# Mutating a minibinder against a HicB-like antitoxin

The target is a bacterial protein containing a HicB-like antitoxin domain.

Target sequence: MVKKIDRNILNYRVIIEKERYENGKIVYSASCPTLGVFDYGDSIEKALKGIKQGIEGVIEFLTEQGKEIPVDYPEESIVTFTQIRVPEKTARLAVA

Starting binder sequence: SELDEILELMDEVEKSENPEEFVIKLKKFKKRVAASDDKELRKLVKEGGIPKGLTLLEFSEGGDPEVFKNMKEKAKNFKEILSKYVEKKNQ

Co-folded model of the target and the binder:
Amino acid sequence: MVKKIDRNILNYRVIIEKERYENGKIVYSASCPTLGVFDYGDSIEKALKGIKQGIEGVIEFLTEQGKEIPVDYPEESIVTFTQIRVPEKTARLAVA
Amino acid sequence: SELDEILELMDEVEKSENPEEFVIKLKKFKKRVAASDDKELRKLVKEGGIPKGLTLLEFSEGGDPEVFKNMKEKAKNFKEILSKYVEKKNQ
Repeated sequence: MVKKIDRNILNYRVIIEKERYENGKIVYSASCPTLGVFDYGDSIEKALKGIKQGIEGVIEFLTEQGKEIPVDYPEESIVTFTQIRVPEKTARLAVA
Repeated sequence: SELDEILELMDEVEKSENPEEFVIKLKKFKKRVAASDDKELRKLVKEGGIPKGLTLLEFSEGGDPEVFKNMKEKAKNFKEILSKYVEKKNQ
């Protein structure tokens, strides 16, 4: 095994959501569904930095345990929104 | 106080009885820290070796129960660090 070629780039989708905490502060959540990783920050940049460090930690942990590492394949995936029309008064909608 | 509240949240993480509870409590803790203006606290949490937010339910249902034990040990270690920080700030 040649270690000088282990420039492995793994891809993971990350979902960032803007949230309001009870004290009125804006908090950004970051989540990586593929690894079940999450973090929070007071800015998008900090949430991204935190989730990236979390992903790296999970990969290190799985490697130490000898477990297979789940990955995303961005070229084989599309992340989008879809619209659903529902009957009037069918659902209670969460308010952000 | 804010610091006492945050320490209590970390105590709840450490005392979790199962992976689902652990993840819920850890999310609550991390979200509360992110809402704090205390930059020294946020740095302490980022660098303190607490679990990085694994979804333990996924690992428990198909994984090794020792994962949960390892995560609780990390939480216990960080709670000790956090307790010292809170004690220092209260003096």

All structures and binding changes here are computed predictions, not laboratory measurements.

## Lys52Met

Problem: With the starting binder as the baseline, is Lys52Met predicted to make it a better binder?

Solution: No, it is about the same, and the baseline stays. This binder loop residue leaves target Gly54 and settles against Val37 and Phe38. Those hydrophobic partners suit methionine, but the exchange appears to be an even one.

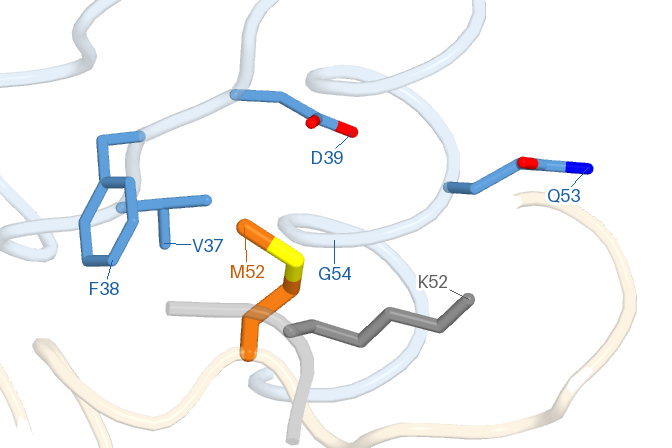
Lys52Met near target Val37, Phe38 and Gly54, with the old side chain gray, the new one orange and target residues blue. Dashes in these pictures mark polar contacts in a single prediction; only those that persist from model to model count as bonds in the text.

## Lys31Leu

Problem: Say whether Lys31Leu raises predicted binding.

Solution: It doesn't; it lowers it sharply, leaving no reliable bound arrangement. In the binder's second helix, Lys31 lies against target Tyr21 and Tyr40 and forms a salt bridge with Glu19. Leucine offers a hydrocarbon surface but no charge, so losing that bridge is a likely cause.

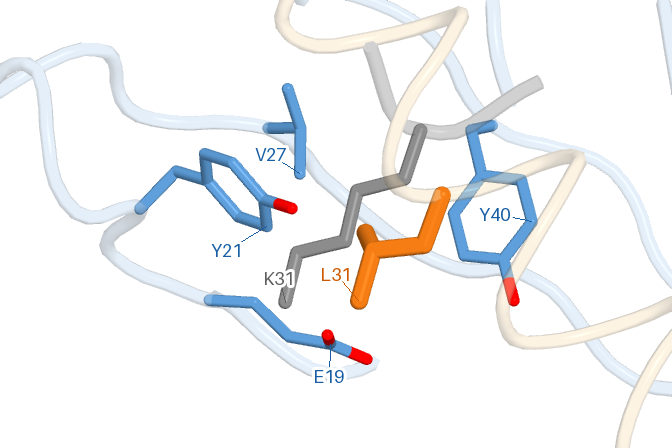
Lys31Leu with target Glu19, Tyr21 and Tyr40.

## Lys27Met/Val67Tyr

Problem: Is predicted binding gained or reduced with Lys27Met/Val67Tyr?

Solution: Greatly reduced, and the binder's placement becomes uncertain. In the baseline, Lys27 of helix 2 rests on target Phe38 and Tyr40, while Val67 of helix 4 meets target Phe61. One mutation removes a charge and the other adds bulk, and either could be responsible.

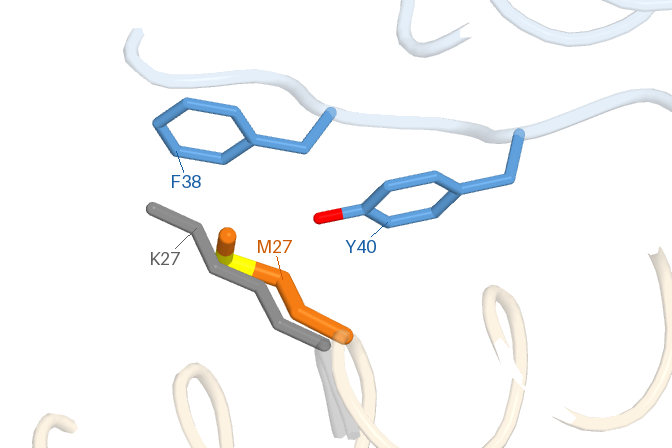
Lys27Met beside target Phe38 and Tyr40.

## Glu58Asp

Problem: How would Glu58Asp change the modelled interaction with the target?

Solution: It likely wouldn't change it, so the mutation is not kept. Neither acid makes a lasting target contact from this binder loop. A salt bridge appears between binder Asp64 and target Lys67, without evident benefit.

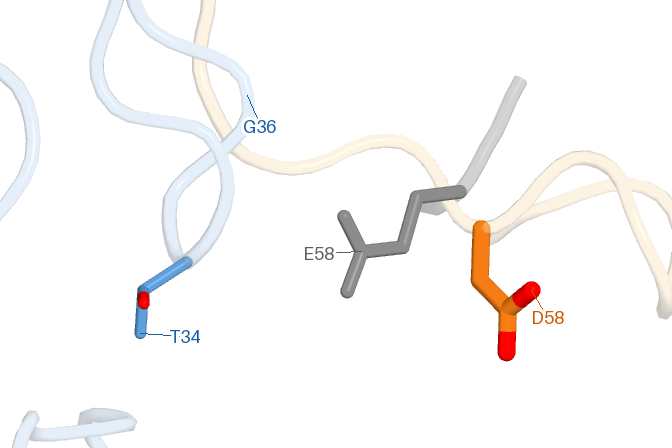
Glu58Asp near target Thr34 and Gly36.

## Ala35Phe/Glu58Tyr

Problem: Claim: the Ala35Phe/Glu58Tyr candidate is predicted to bind better than the baseline. Agree or disagree?

Solution: Disagree; it is predicted to bind worse. In helix 2, Ala35 touches only target Tyr21, whereas phenylalanine also reaches Arg20, Lys25 and Val27 and makes a backbone hydrogen bond to Lys25. Binder Tyr58 finds no steady partner, though binder Asp64 again pairs with target Lys67.

Meanwhile, binder Lys27 loses target Tyr40, and binder Lys31 and Arg32 lose Tyr21. The large ring may displace its neighbours, but its effect is not isolated.

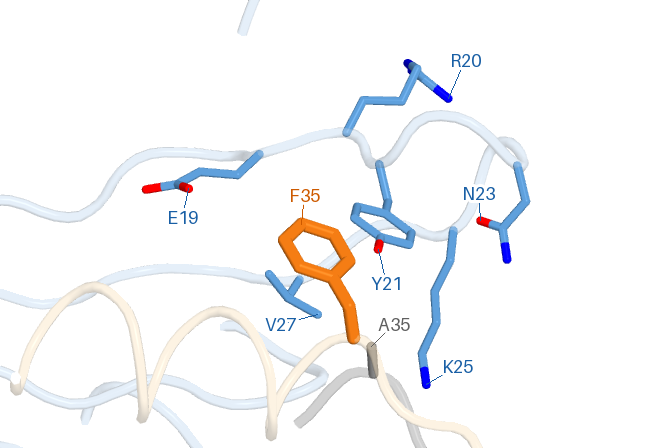
Ala35Phe among target Arg20, Tyr21, Lys25 and Val27.

## Arg32Leu/Leu54Met

Problem: Does Arg32Leu/Leu54Met improve the binder's predicted grip?

Solution: No, it worsens it. Leu32 in helix 2 keeps arginine's contact with target Tyr21, while loop residue 54 shifts from target Val58 to Phe61. Binder Ala35 gains a backbone hydrogen bond to target Lys25, and binder Lys52 loses target Gly54. These exchanges do not clearly explain the decline.

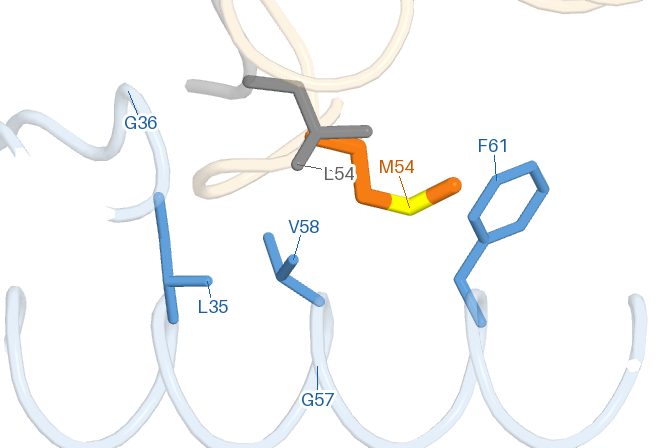
Leu54Met near target Val58 and Phe61.

## Lys31Ile/Lys46Ser

Problem: Say whether Lys31Ile/Lys46Ser raises computed binding.

Solution: It doesn't; binding falls steeply, with no dependable docking. Binder Lys46, in helix 3, only grazes target Gln53 in the baseline. Isoleucine at 31 is the stronger suspect because, like leucine, it cannot pair with target Glu19.

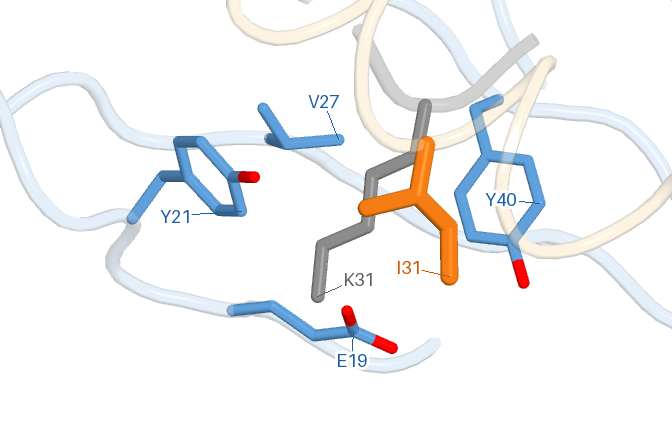
Lys31Ile with target Glu19, Tyr21 and Tyr40.

## Lys27Tyr

Problem: Is binding expected to be gained or reduced with Lys27Tyr?

Solution: Reduced, by a wide margin, and no convincing complex forms. An aromatic ring might seem a natural partner for target Phe38 and Tyr40, but this single mutation suggests that the slender, flexible, charged lysine suits them better.

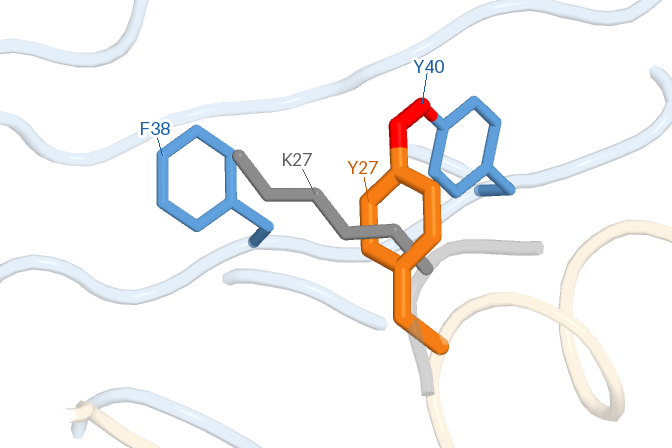
Lys27Tyr beside target Phe38 and Tyr40.

## Lys27Ile/Lys30Leu

Problem: How would Lys27Ile/Lys30Leu change the predicted interaction?

Solution: It would weaken it. Both helix 2 lysines originally touch target Phe38 and Tyr40. Ile27 keeps only Phe38, and Leu30 keeps only Tyr40, giving up the salt bridge to target Asp39.

The binder shifts, and its Leu26, Lys31 and Ala34 lose target Phe38, Tyr21 and Gly41, respectively. New contacts, including backbone hydrogen bonds to target Asn23 and Phe38, apparently fail to compensate.

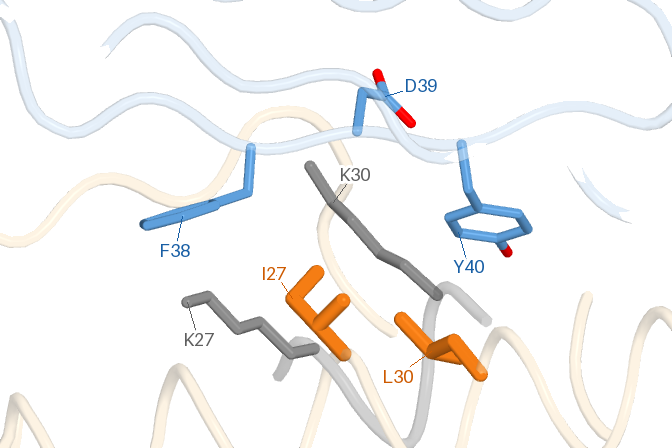
Lys27Ile/Lys30Leu with target Phe38, Asp39 and Tyr40.

## Lys27Val

Problem: Claim: Lys27Val gives better modelled binding than the baseline. Agree or disagree?

Solution: Disagree; it is far worse, with no settled position on the target. Valine is short and a poor helix former, yet candidates with larger replacements also suffer. All lack lysine's combination of reach and positive charge, which may be what target Phe38 and Tyr40 favor.

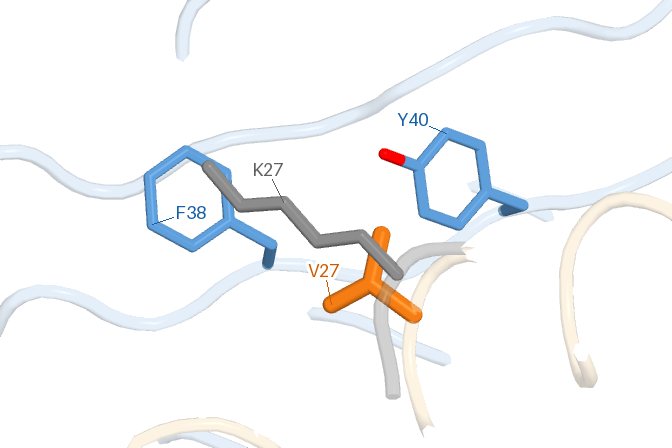
Lys27Val beside target Phe38 and Tyr40.

## Lys31Glu

Problem: Is Lys31Glu predicted to make a better binder?

Solution: No, a much worse one that cannot be placed with confidence. The mutation puts a negative charge where lysine paired with target Glu19. Neutral and acidic replacements have now fared similarly, pointing to a need for the positive charge.

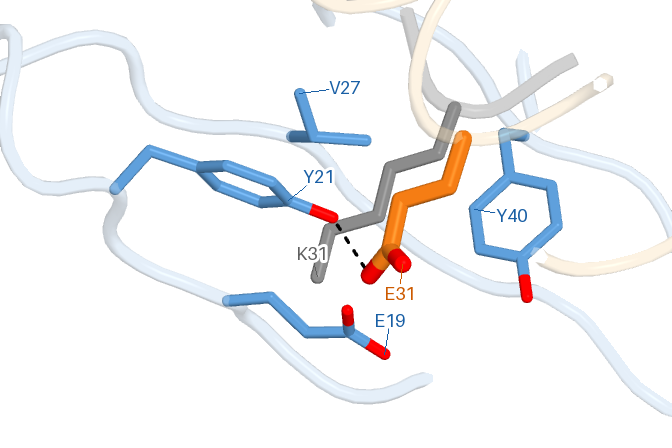
Lys31Glu with target Glu19, Tyr21 and Tyr40.

## Glu58Gln/Ser60Thr

Problem: Say whether Glu58Gln/Ser60Thr raises predicted binding.

Solution: It does, and this candidate becomes the baseline. Neither loop position contacts the target steadily, before or after. Elsewhere, binder Ala35 gains a backbone hydrogen bond to target Asn23, and binder Lys27 loses target Tyr40. Removing a charge or adding a branch may alter the loop, but the contacts leave the gain unexplained.

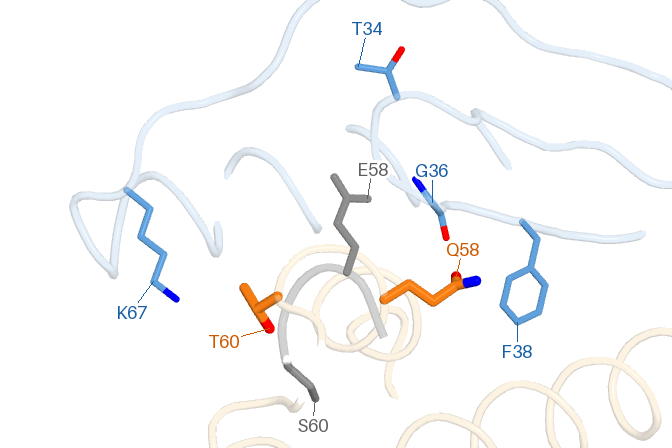
Glu58Gln/Ser60Thr near target Thr34, Gly36, Phe38 and Lys67.

## Thr55Ser/Phe59Leu

Problem: Is computed binding gained or reduced with Thr55Ser/Phe59Leu?

Solution: Reduced. In the binder's loop, Thr55 touches target Leu35, Gly36, Val37 and Val58, while serine keeps only Val37. Binder Ala35 also loses its bond to target Asn23. Position 59 has no steady target partner in either form, but shrinking it could change the loop's shape, so neither mutation can be singled out.

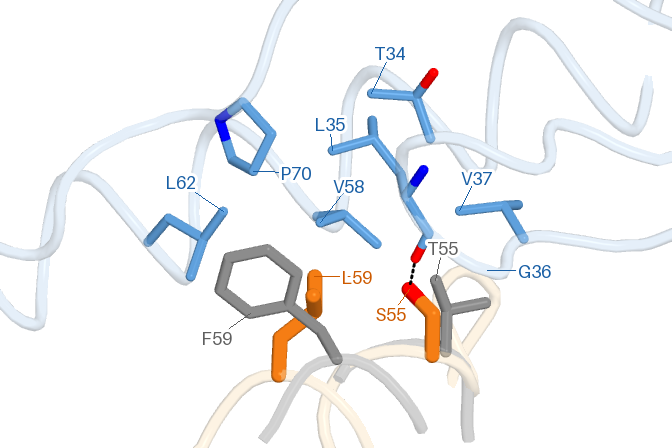
Thr55Ser/Phe59Leu near target Leu35, Gly36, Val37 and Val58.

## Ser16Ala/Leu54Val

Problem: How would Ser16Ala/Leu54Val change the modelled interaction?

Solution: It would strengthen it, and both mutations join the baseline. Binder loop position 16 has no lasting target contact either way. In this baseline, Leu54 only brushes target Phe38, and valine lightly touches Gly36, Phe38 and Val58. A compact side chain may fit better, though such faint contacts cannot settle which mutation helps.

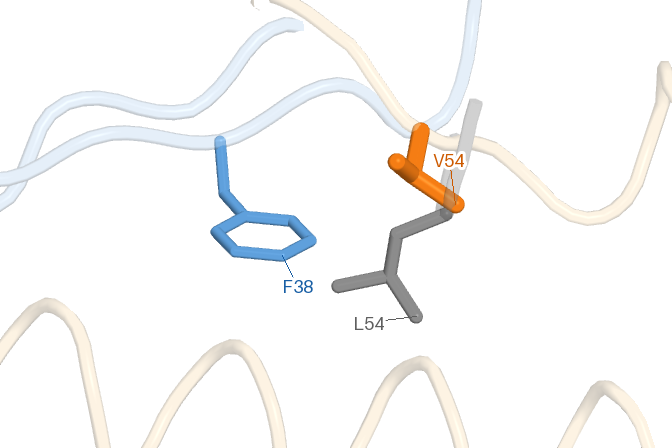
Leu54Val near target Phe38.

## Lys30His/Glu61Lys

Problem: Claim: Lys30His/Glu61Lys is expected to outperform the baseline. Agree or disagree?

Solution: Disagree; predicted binding is much weaker. His30 keeps lysine's contact with target Tyr40 and adds Phe38, but binder Val23 loses Phe38, and binder Ala34 loses target Val27 and Gly41. The rigid ring may disturb how helix 2 sits. Loop position 61 has no steady target contact, although its charge reversal could also contribute.

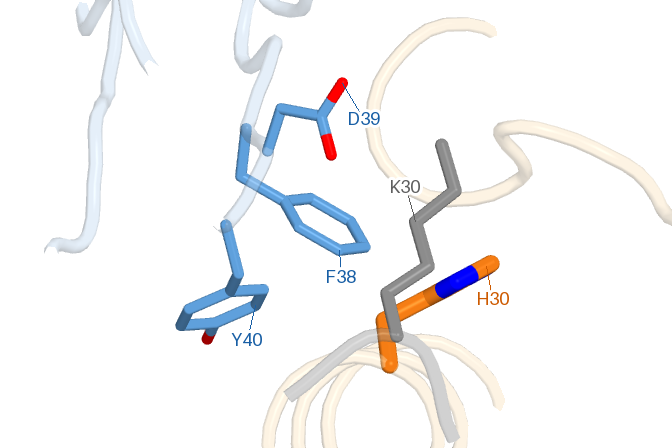
Lys30His with target Phe38, Asp39 and Tyr40.

## Gly53Asp/Leu57Val

Problem: Does Gly53Asp/Leu57Val make a better binder in the prediction?

Solution: No, a far worse one. In the baseline loop, Gly53 skims target Gly54 and Val58, and Leu57 nestles against target Leu35 and Pro70. Neither replacement holds a contact. Aspartate may restrict the backbone, and valine may be too short.

The binder moves, losing hydrogen bonds to target Asn23 and Leu35 and packing against Asp42. Its Lys30 regains target Phe38 and Asp39, evidently not enough.

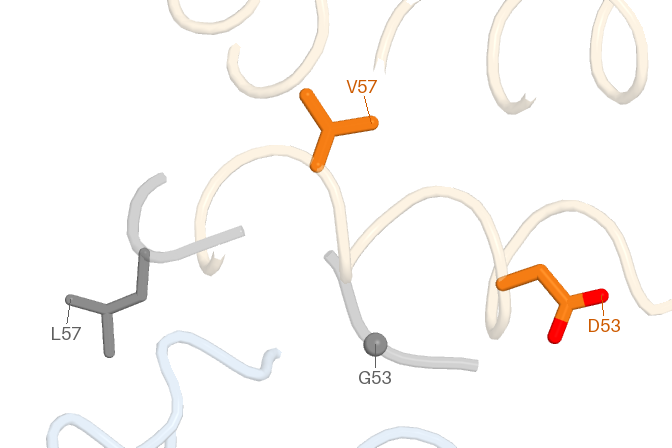
Gly53Asp/Leu57Val, with the old binder overlaid on the new pose and no target residue close enough to draw.

## Thr55Ser

Problem: Say whether Thr55Ser alone raises predicted binding.

Solution: It does, and it enters the baseline. Serine retains threonine's hydrogen bond to the backbone of target Leu35 and its contact with target Val58. Binder Leu57 now reaches target Leu62, and binder Thr60 hydrogen-bonds to target Lys67.

Dropping a methyl group may let the loop settle closer. The earlier decline with this mutation could reflect Phe59Leu or the different baseline, which still had Ser16 and Leu54.

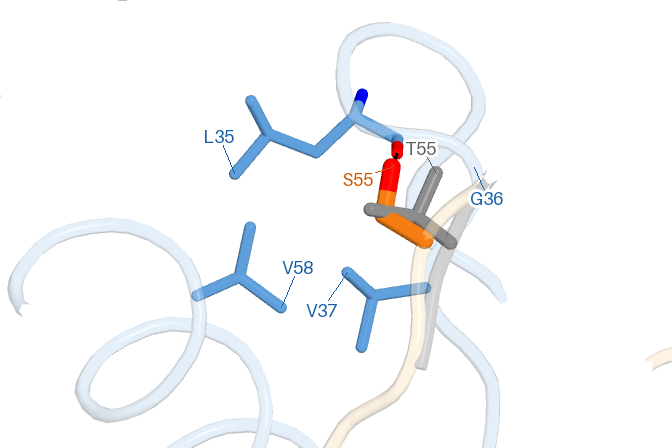
Thr55Ser with target Leu35, Gly36, Val37 and Val58.

## Lys52Leu/Ser55Ala

Problem: Is predicted binding gained or reduced with Lys52Leu/Ser55Ala?

Solution: Heavily reduced, so the baseline stands. Binder residue 52 moves from target Gln53 to Gly54 and Gly57. Ala55 has no hydroxyl to bond with the target's Leu35 backbone and trades Val58 for Val37. The binder shifts, losing its bond to target Asn23 and its packing on Asp42 and Leu35. Since methionine was tolerated at 52, the missing hydroxyl is a plausible but unproven cause.

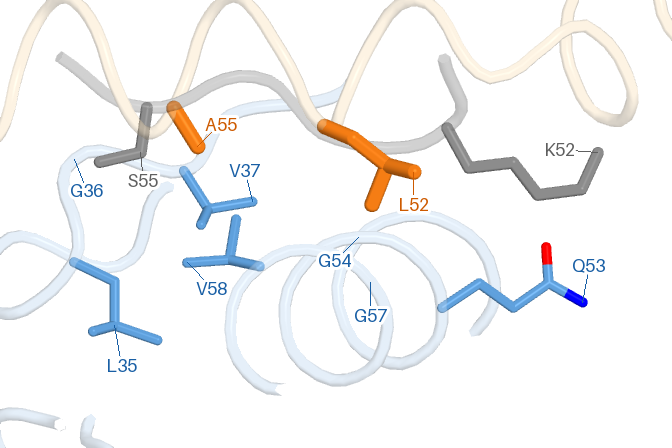
Lys52Leu/Ser55Ala near target Leu35, Val37, Gln53, Gly54, Gly57 and Val58.

## The final design

The best design carries Ser16Ala/Leu54Val/Thr55Ser/Glu58Gln/Ser60Thr. It is predicted to bind far better than the starting binder, with a confidently modelled interface.

Final binder sequence: SELDEILELMDEVEKAENPEEFVIKLKKFKKRVAASDDKELRKLVKEGGIPKGVSLLQFTEGGDPEVFKNMKEKAKNFKEILSKYVEKKNQ

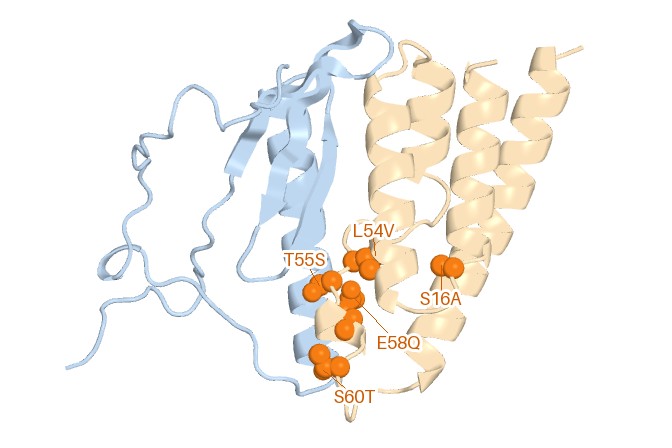
The final complex, with the target pale blue, the binder pale orange and side chains that differ from the start as orange spheres.

## What this target wants

The predictions favor keeping helix 2 against the target's aromatic strand residues. Binder Val23, Leu26 and Lys27 cover Phe38, while Lys30 and Lys31 lie on Tyr40 and pair with target Asp39 and Glu19, respectively. Binder Arg32 and the small Ala34 and Ala35 extend this surface over target Tyr21, Val27 and Gly41. Binder Asp37 and Arg42 add salt bridges to target Lys25 and Asp42.

In the binder's loop, the predictions favor a small hydroxyl side chain at 55 for the target's Leu35 backbone, and leucine at 57 for target Leu35, Leu62 and Pro70. Gly53, Val54, Gln58 and Thr60 belong to the preferred loop, though none is tested alone. Binder Gln58 and Val67 meet target Phe61, and Thr60 bonds to target Lys67.

Above all, the predictions argue against replacing binder Lys27 or Lys31. With less certainty, because the mutations come in pairs, they also disfavor replacing Lys30, enlarging Ala35, shortening Leu57 or removing the hydroxyl at 55.